# Minibinder mutations against sulfur reduction protein DsrE

Target, DsrE: MKVVFHIDELEKWSETGKNVKNLIKASPETTIVVSVNGIAITGYLDSANAEFLNLKEVVFHACANAMRANHVSESSLPEQVIVVPAGVLDLVELQSQGYAYIKP

Starting binder, 90 residues: SQLDRLYRRAQRLKDRAQRLERRARASRRDPAANRRNAQIAERLQDRAELLMAHIARVKARAEYLSIPSIRRQIRRLEVNVDRLQELVDQ

Backbone model:
């Protein structure tokens, strides 16, 4: 199974982190991508999310367009975060490859 | 190039995960554990394919990106390949 969690609201970082941790426990075989755009992109810089961002079971994507719009530099992102050119395109491509879409 | 080496490294991890999947499906000792192990190996293959796609994308764009930007993206890809390696080695 493959899933992409979409975060585009700042207040959803905490809930998404809990959902992802529960999914890892319930289904360790699931491929998990978290794709972040909009104002939520600034959550990559929030130390409250550091434990979540260190989960090796999760691939993190950051929308370059959202980074520019919210003044998030590439040098400020945690190193594990992969920058994608456009967050919407990322979601379309992942879903076309069989990823389930979840927006908590 | 560093991108070519990362791509080949991700590909070798995919091949290792594929062998783990075949080995798990061929085992007859514990069918439930074998199914779980095969599914975990499939997850590792999916992650390797995702990383290979990102590496190819960065390589295709390398002529149009600044050198600092290319270096940062290579480091991010390397961190992710290292994480995949750790998972496969488990």

Binder helix 2 runs from the target loop at Pro28 and Glu29 across strand residues Thr31, Val59, His61 and Ile82. Helix 3 meets target Lys56 and the stretch from Glu74 to Ile82. All structures and binding changes here are model predictions, not observations.

Each trial mutates the working design, meaning the best one so far.

## Trial 1: histidine in place of Val79

Binder Val79, on helix 3, rests against target Glu79 and Gln80. With histidine, the model finds binding less likely, so valine stays. Histidine touches the same residues, and the contacts leave the loss unexplained.

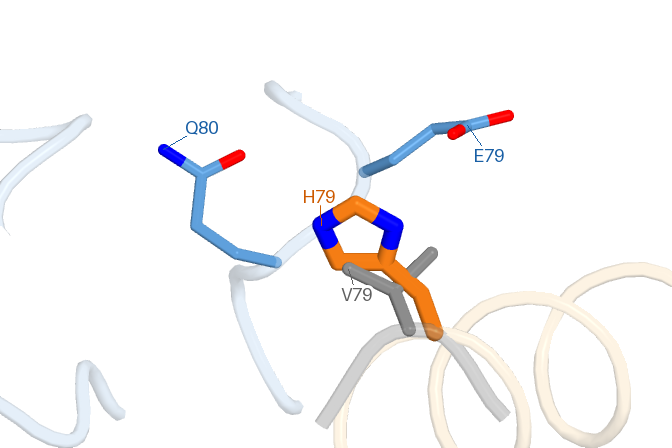
Histidine (orange) in place of binder Val79 (gray), with target Glu79 and Gln80 (blue). Dashes in these pictures mark polar contacts in a single prediction; a bond that most other predictions lack is treated as absent in the text.

## Trial 2: methionine in place of Arg47, proline in place of Leu50

On binder helix 2, Arg47 and Leu50 both touch target Val59, and the arginine hydrogen-bonds to the backbone of target Lys56. The double mutant is far less likely to bind, by the model, and is dropped.

Both new residues only graze the target. Hydrogen bonds to target Thr31 and His61 also vanish, although binder Leu87 gains contacts. Proline lacks the amide hydrogen a helix needs and probably distorts this one, but neither mutation is tested alone.

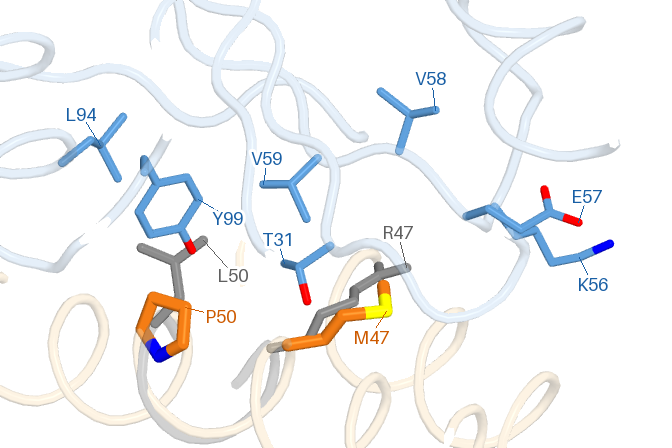
Methionine and proline in place of binder Arg47 and Leu50, with target Lys56, Val59 and Tyr99.

## Trial 3: isoleucine in place of Leu50

Binder Leu50 lies against target Val59. Isoleucine lowers the predicted likelihood of binding and is not kept. It only brushes target Thr31, Val33, Val59, His61 and Tyr99, suggesting that a side chain branched nearer the backbone fits more loosely, at a cost that may depend on its neighbors.

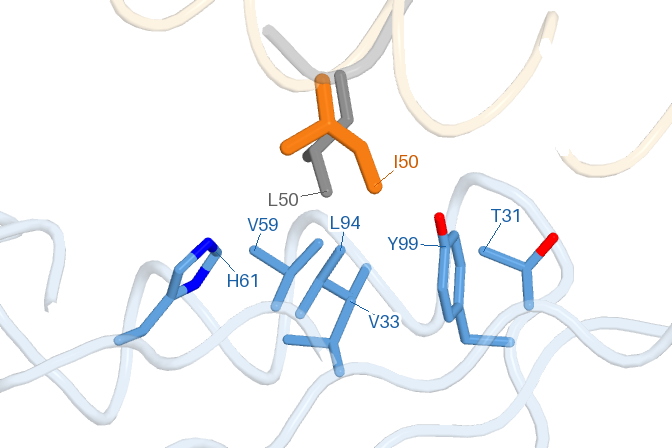
Isoleucine in place of binder Leu50, with target Val59, His61 and Tyr99.

## Trial 4: proline in place of Arg75

Binder Arg75, on helix 3, makes only glancing contact with target Glu79. Binding becomes far less likely in the model, and arginine stays. Proline has no lasting target contact, and binder Arg72 loses target Ser75. Since the old side chain touched so little, a disturbed helix is the likely cause.

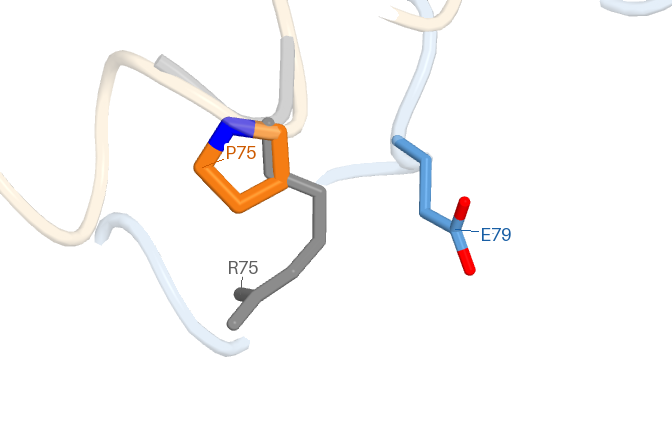
Proline in place of binder Arg75, with target Glu79.

## Trial 5: glycine in place of Gln39, asparagine in place of Asp46

On binder helix 2, Gln39 touches target Glu29, while Asp46 contacts target Lys2 and hydrogen-bonds to target Thr31. By the model, this variant is more likely to bind, and it becomes the working design.

Glycine hardly reaches Glu29, and asparagine keeps aspartate's contacts without its negative charge. Losing that charge may suit a site with several glutamates, but neither mutation can be credited separately.

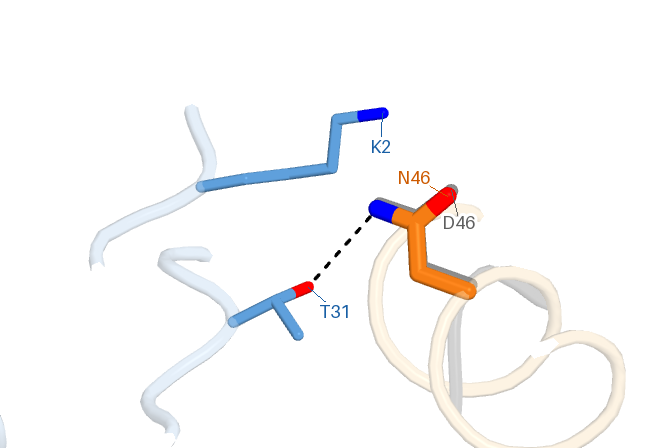
Asparagine in place of binder Asp46, with target Lys2 and Thr31.

## Trial 6: isoleucine in place of Leu50, asparagine in place of His54

Binder Leu50 now touches target Val59 and His61. One turn along, binder His54 hydrogen-bonds to that histidine and meets target Ile82. Predicted binding is about the same, and the pair is set aside.

Isoleucine contacts target Val59 and Tyr99, while asparagine preserves the hydrogen bond and the Ile82 contact, which may explain the tolerance. Binder Arg57 trades its bond to the target Val83 backbone for a salt bridge with target Glu93.

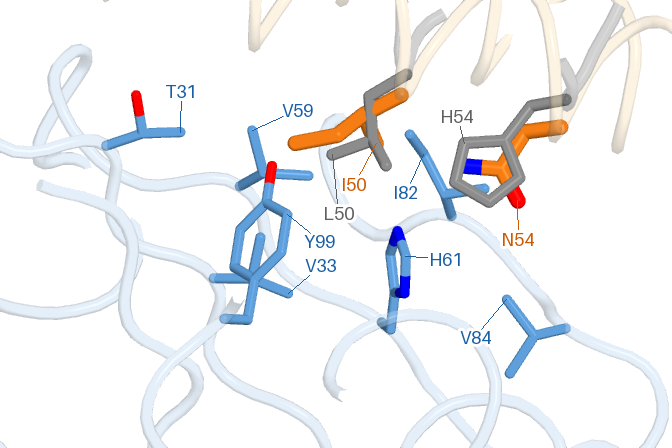
Isoleucine and asparagine in place of binder Leu50 and His54, with target Val59, His61, Ile82 and Tyr99.

## Trial 7: glutamine in place of Tyr64

Binder Tyr64, on helix 2, has no stable target contact. The model rates binding about as likely with glutamine, so tyrosine remains. Glutamine makes no lasting contact either.

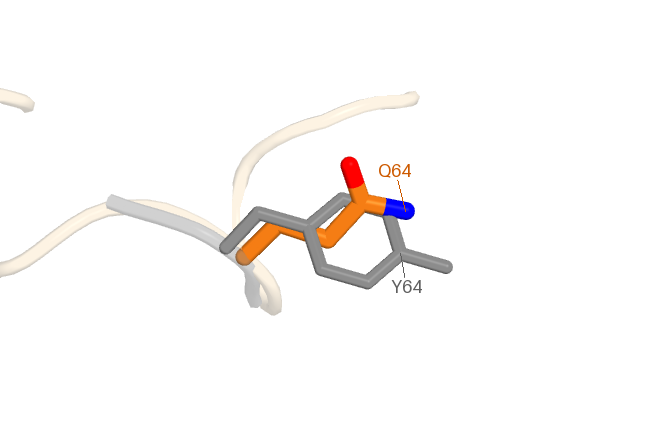
Glutamine in place of binder Tyr64, with no target residue nearby.

## Trial 8: isoleucine in place of Arg47

Binder Arg47 hydrogen-bonds to the target Lys56 backbone and leans on target Val59. Isoleucine makes binding more likely, by the model, and joins the working design.

The hydrogen bond goes, the Val59 contact remains, and binder Ile40 gains contact with target Pro28. A compact hydrophobic side chain plausibly suits the valine better than a flexible, charged one.

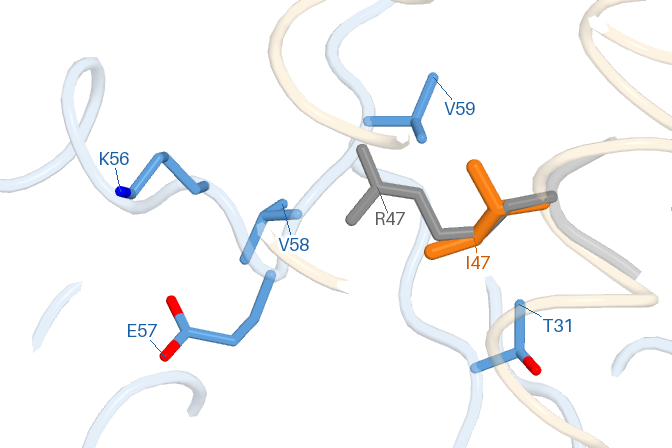
Isoleucine in place of binder Arg47, with target Lys56 and Val59.

## Trial 9: isoleucine in place of Leu50

Binder Leu50, now a turn from Ile47, contacts target Val59 and His61. The predicted likelihood of binding holds level, and leucine stays. Isoleucine again only skims the target, so its contacts do not explain why the penalty of trial 3 is absent.

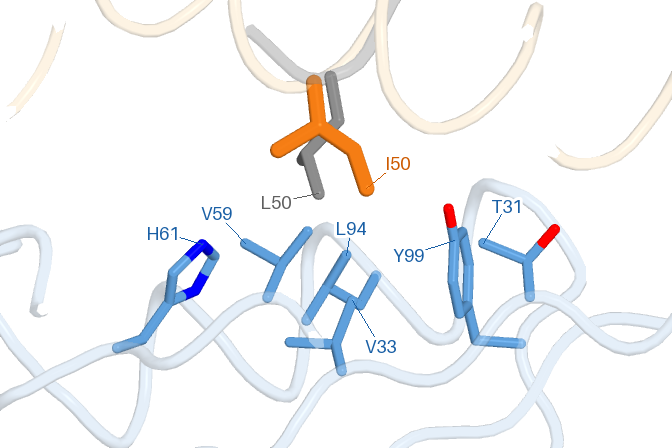
Isoleucine in place of binder Leu50, with target Val59, His61 and Tyr99.

## Trial 10: arginine in place of Gln18

Binder Gln18 sits on helix 1, off the interface. The model sees no real change, and the mutation is not kept. Arginine does not engage the target either, so its charge probably matters little.

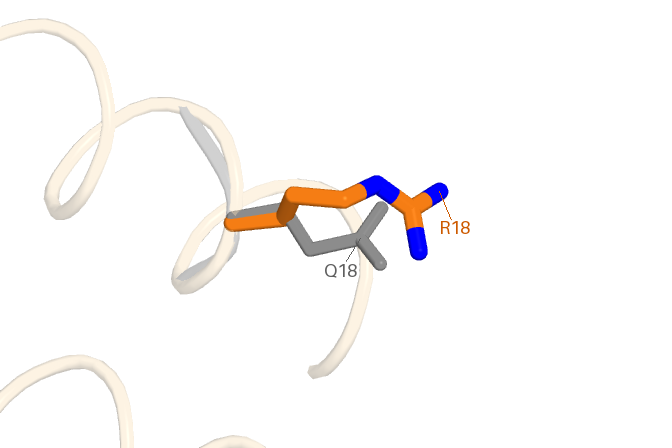
Arginine in place of binder Gln18, with no target residue nearby.

## Trial 11: glycine in place of Glu63

Binder Glu63, on helix 2, has no regular target partner. Binding is about equally likely in the model, and glutamate stays. Glycine also lacks a partner, and although it can loosen helices, it appears tolerated here.

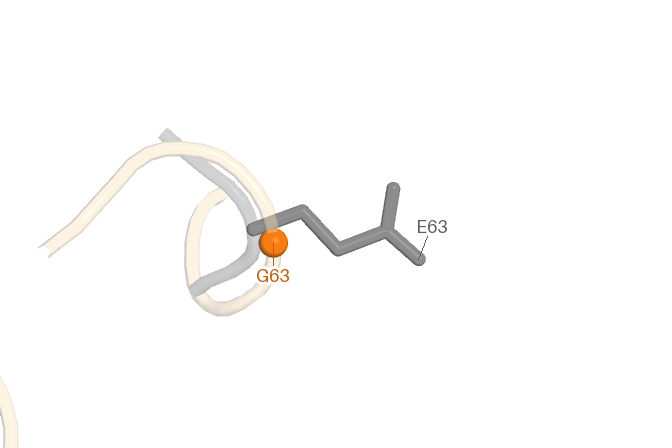
Glycine in place of binder Glu63, with no target residue nearby.

## Trial 12: serine in place of Arg43, glycine in place of Pro68

Binder Arg43, on helix 2, hydrogen-bonds to the target Pro28 backbone and lies along target Glu29, Thr30 and Thr31. Binder Pro68, on helix 3, has no lasting target contact. The prediction hardly moves, and neither mutation is kept.

Serine still touches Glu29 and hydrogen-bonds to Thr31's backbone and side chain, perhaps compensating for the lost bond. Glycine stays clear of the target, and binder Leu87 picks up target Glu57.

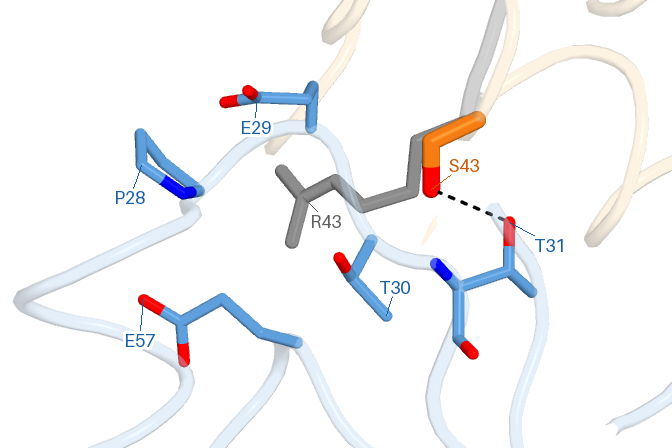
Serine in place of binder Arg43, with target Pro28, Glu29 and Thr31.

## Trial 13: serine in place of Arg43

Binder Arg43, which spans target Pro28 to Thr31, now changes alone. By the model, the variant is about as likely to bind, and arginine remains. The new contacts of trial 12 recur, suggesting that a short polar residue can substitute here without help from position 68.

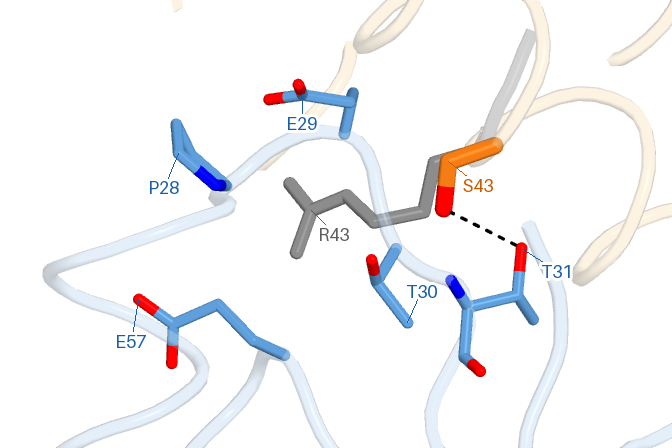
Serine in place of binder Arg43, with target Pro28 through Thr31.

## Trial 14: aspartate in place of Arg8, serine in place of Arg43

Binder Arg8 is off the interface on helix 1, while Arg43 follows target Pro28 to Thr31. Predicted binding is again level, leaving the working design unchanged. Serine touches target Glu29 and bonds to Thr31, though not to its backbone. Aspartate finds no target partner, probably why the charge reversal is tolerated.

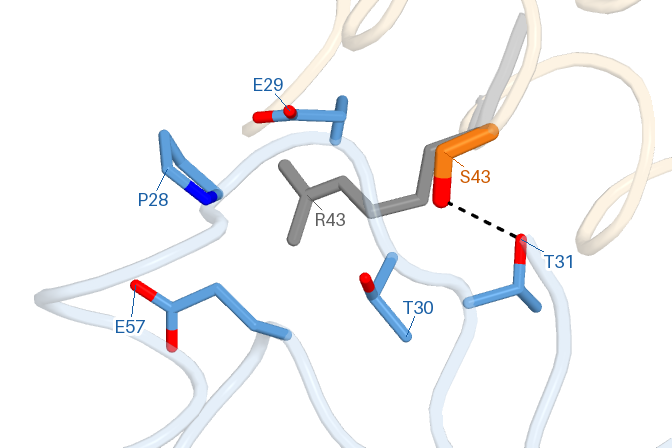
Serine in place of binder Arg43, with target Glu29 and Thr31.

## Trial 15: arginine in place of Leu44

Binder Leu44, on helix 2, makes no consistent target contact. Arginine leaves the modelled likelihood of binding much the same and is not adopted.

It forms a salt bridge with target Glu57, and binder Arg43 adds bonds to the target backbone. Lost contacts with target Lys2, His61 and Glu74 may offset these gains.

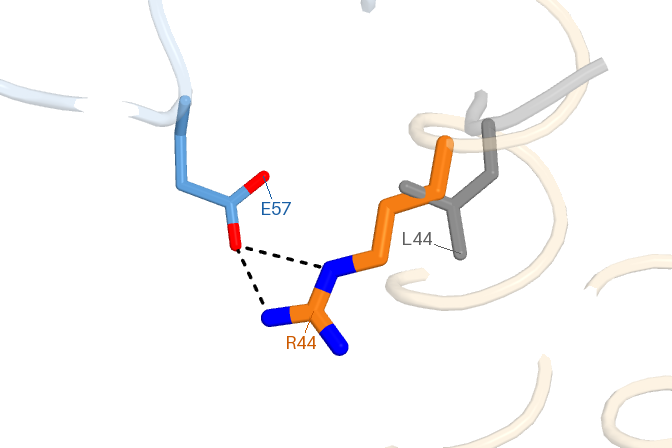
Arginine in place of binder Leu44, with target Glu57.

## Trial 16: arginine in place of Ala56, aspartate in place of Glu86

Binder Ala56, on helix 2, lacks a target partner, while Glu86, on helix 3, forms a salt bridge with target Lys56. The model finds little difference, and neither mutation is carried forward. Aspartate keeps the bridge and arginine adds no stable contact, which fits that result.

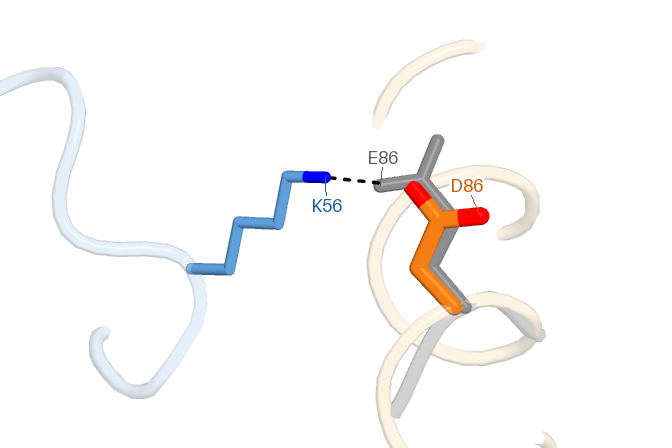
Aspartate in place of binder Glu86, with target Lys56.

## Trial 17: aspartate in place of Glu86

Binder Glu86, the partner of target Lys56, changes by itself. Binding is predicted to be about as likely, so glutamate stays. The salt bridge survives, probably because the flexible lysine accommodates a shorter acid.

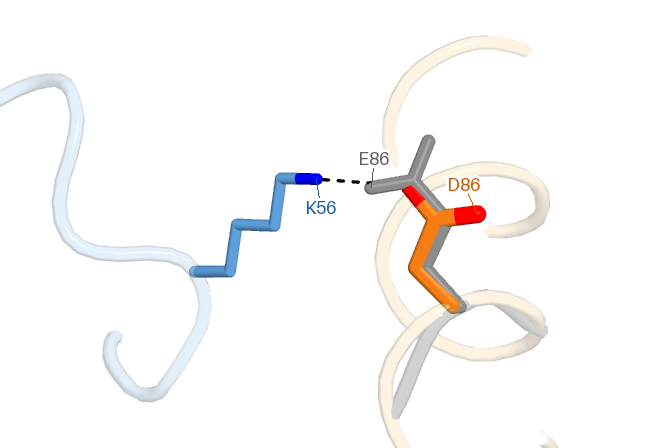
Aspartate in place of binder Glu86, beside target Lys56.

## Trial 18: isoleucine in place of Leu50, alanine in place of Ile67

Binder Leu50 meets target Val59 and His61, while Ile67, on helix 3, has no firm target contact. The pair is roughly neutral in the model and is not kept. Isoleucine touches the target only lightly and alanine adds no contact, again suggesting that this working design tolerates looser packing at position 50.

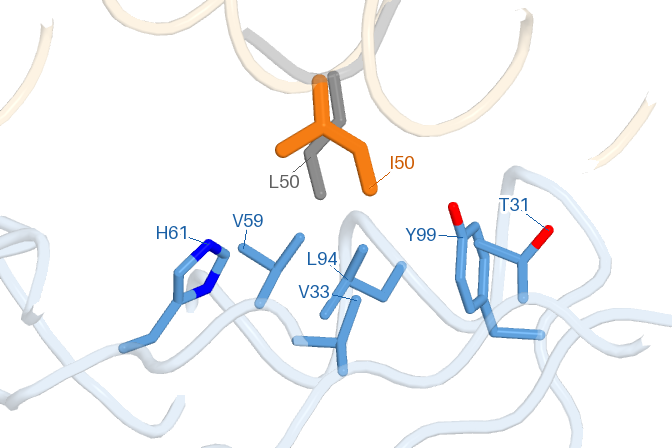
Isoleucine in place of binder Leu50, with target Val59, His61 and Tyr99.

## The resulting design

The best design is that of trial 8, with glycine in place of Gln39, asparagine in place of Asp46 and isoleucine in place of Arg47. By the model, it is more likely to bind than the start, and its interface is predicted with confidence.

Final binder: SQLDRLYRRAQRLKDRAQRLERRARASRRDPAANRRNAGIAERLQNIAELLMAHIARVKARAEYLSIPSIRRQIRRLEVNVDRLQELVDQ

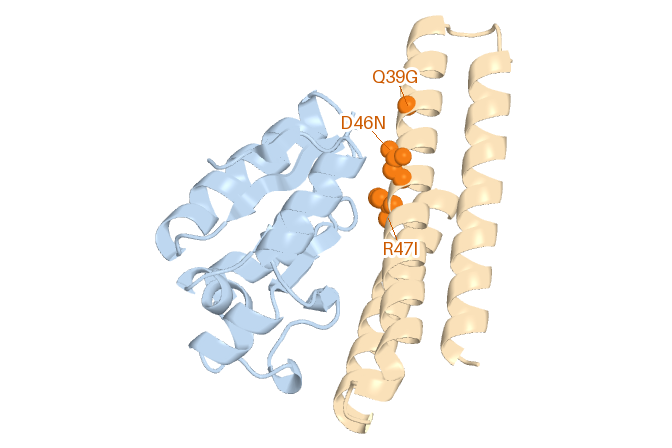
The final complex, with the target pale blue, the binder pale orange and the mutated side chains as orange spheres.

## What DsrE wants from a binder

On binder helix 2, the predictions favor hydrophobic Ile47 and Leu50 against target Val59, flanked by hydrogen-bonding residues. Arginine or serine serves at 43, Asn46 bonds to target Thr31, and histidine or asparagine at 54 bonds to target His61. Asn46 is supported only together with Gly39.

On helix 3, binder Arg76, Asn80 and Arg83 hydrogen-bond to the target backbone in the model, as does Arg57 on helix 2, though none is tested by mutation. Either acidic residue at binder position 86 pairs with target Lys56, and valine is favored over histidine at binder position 79.

The predictions argue against proline within the contacting stretches of these helices, most directly at position 75. Isoleucine at 50 is neutral at best, and neither mutations off the interface nor an added salt bridge to target Glu57 bring a predicted gain.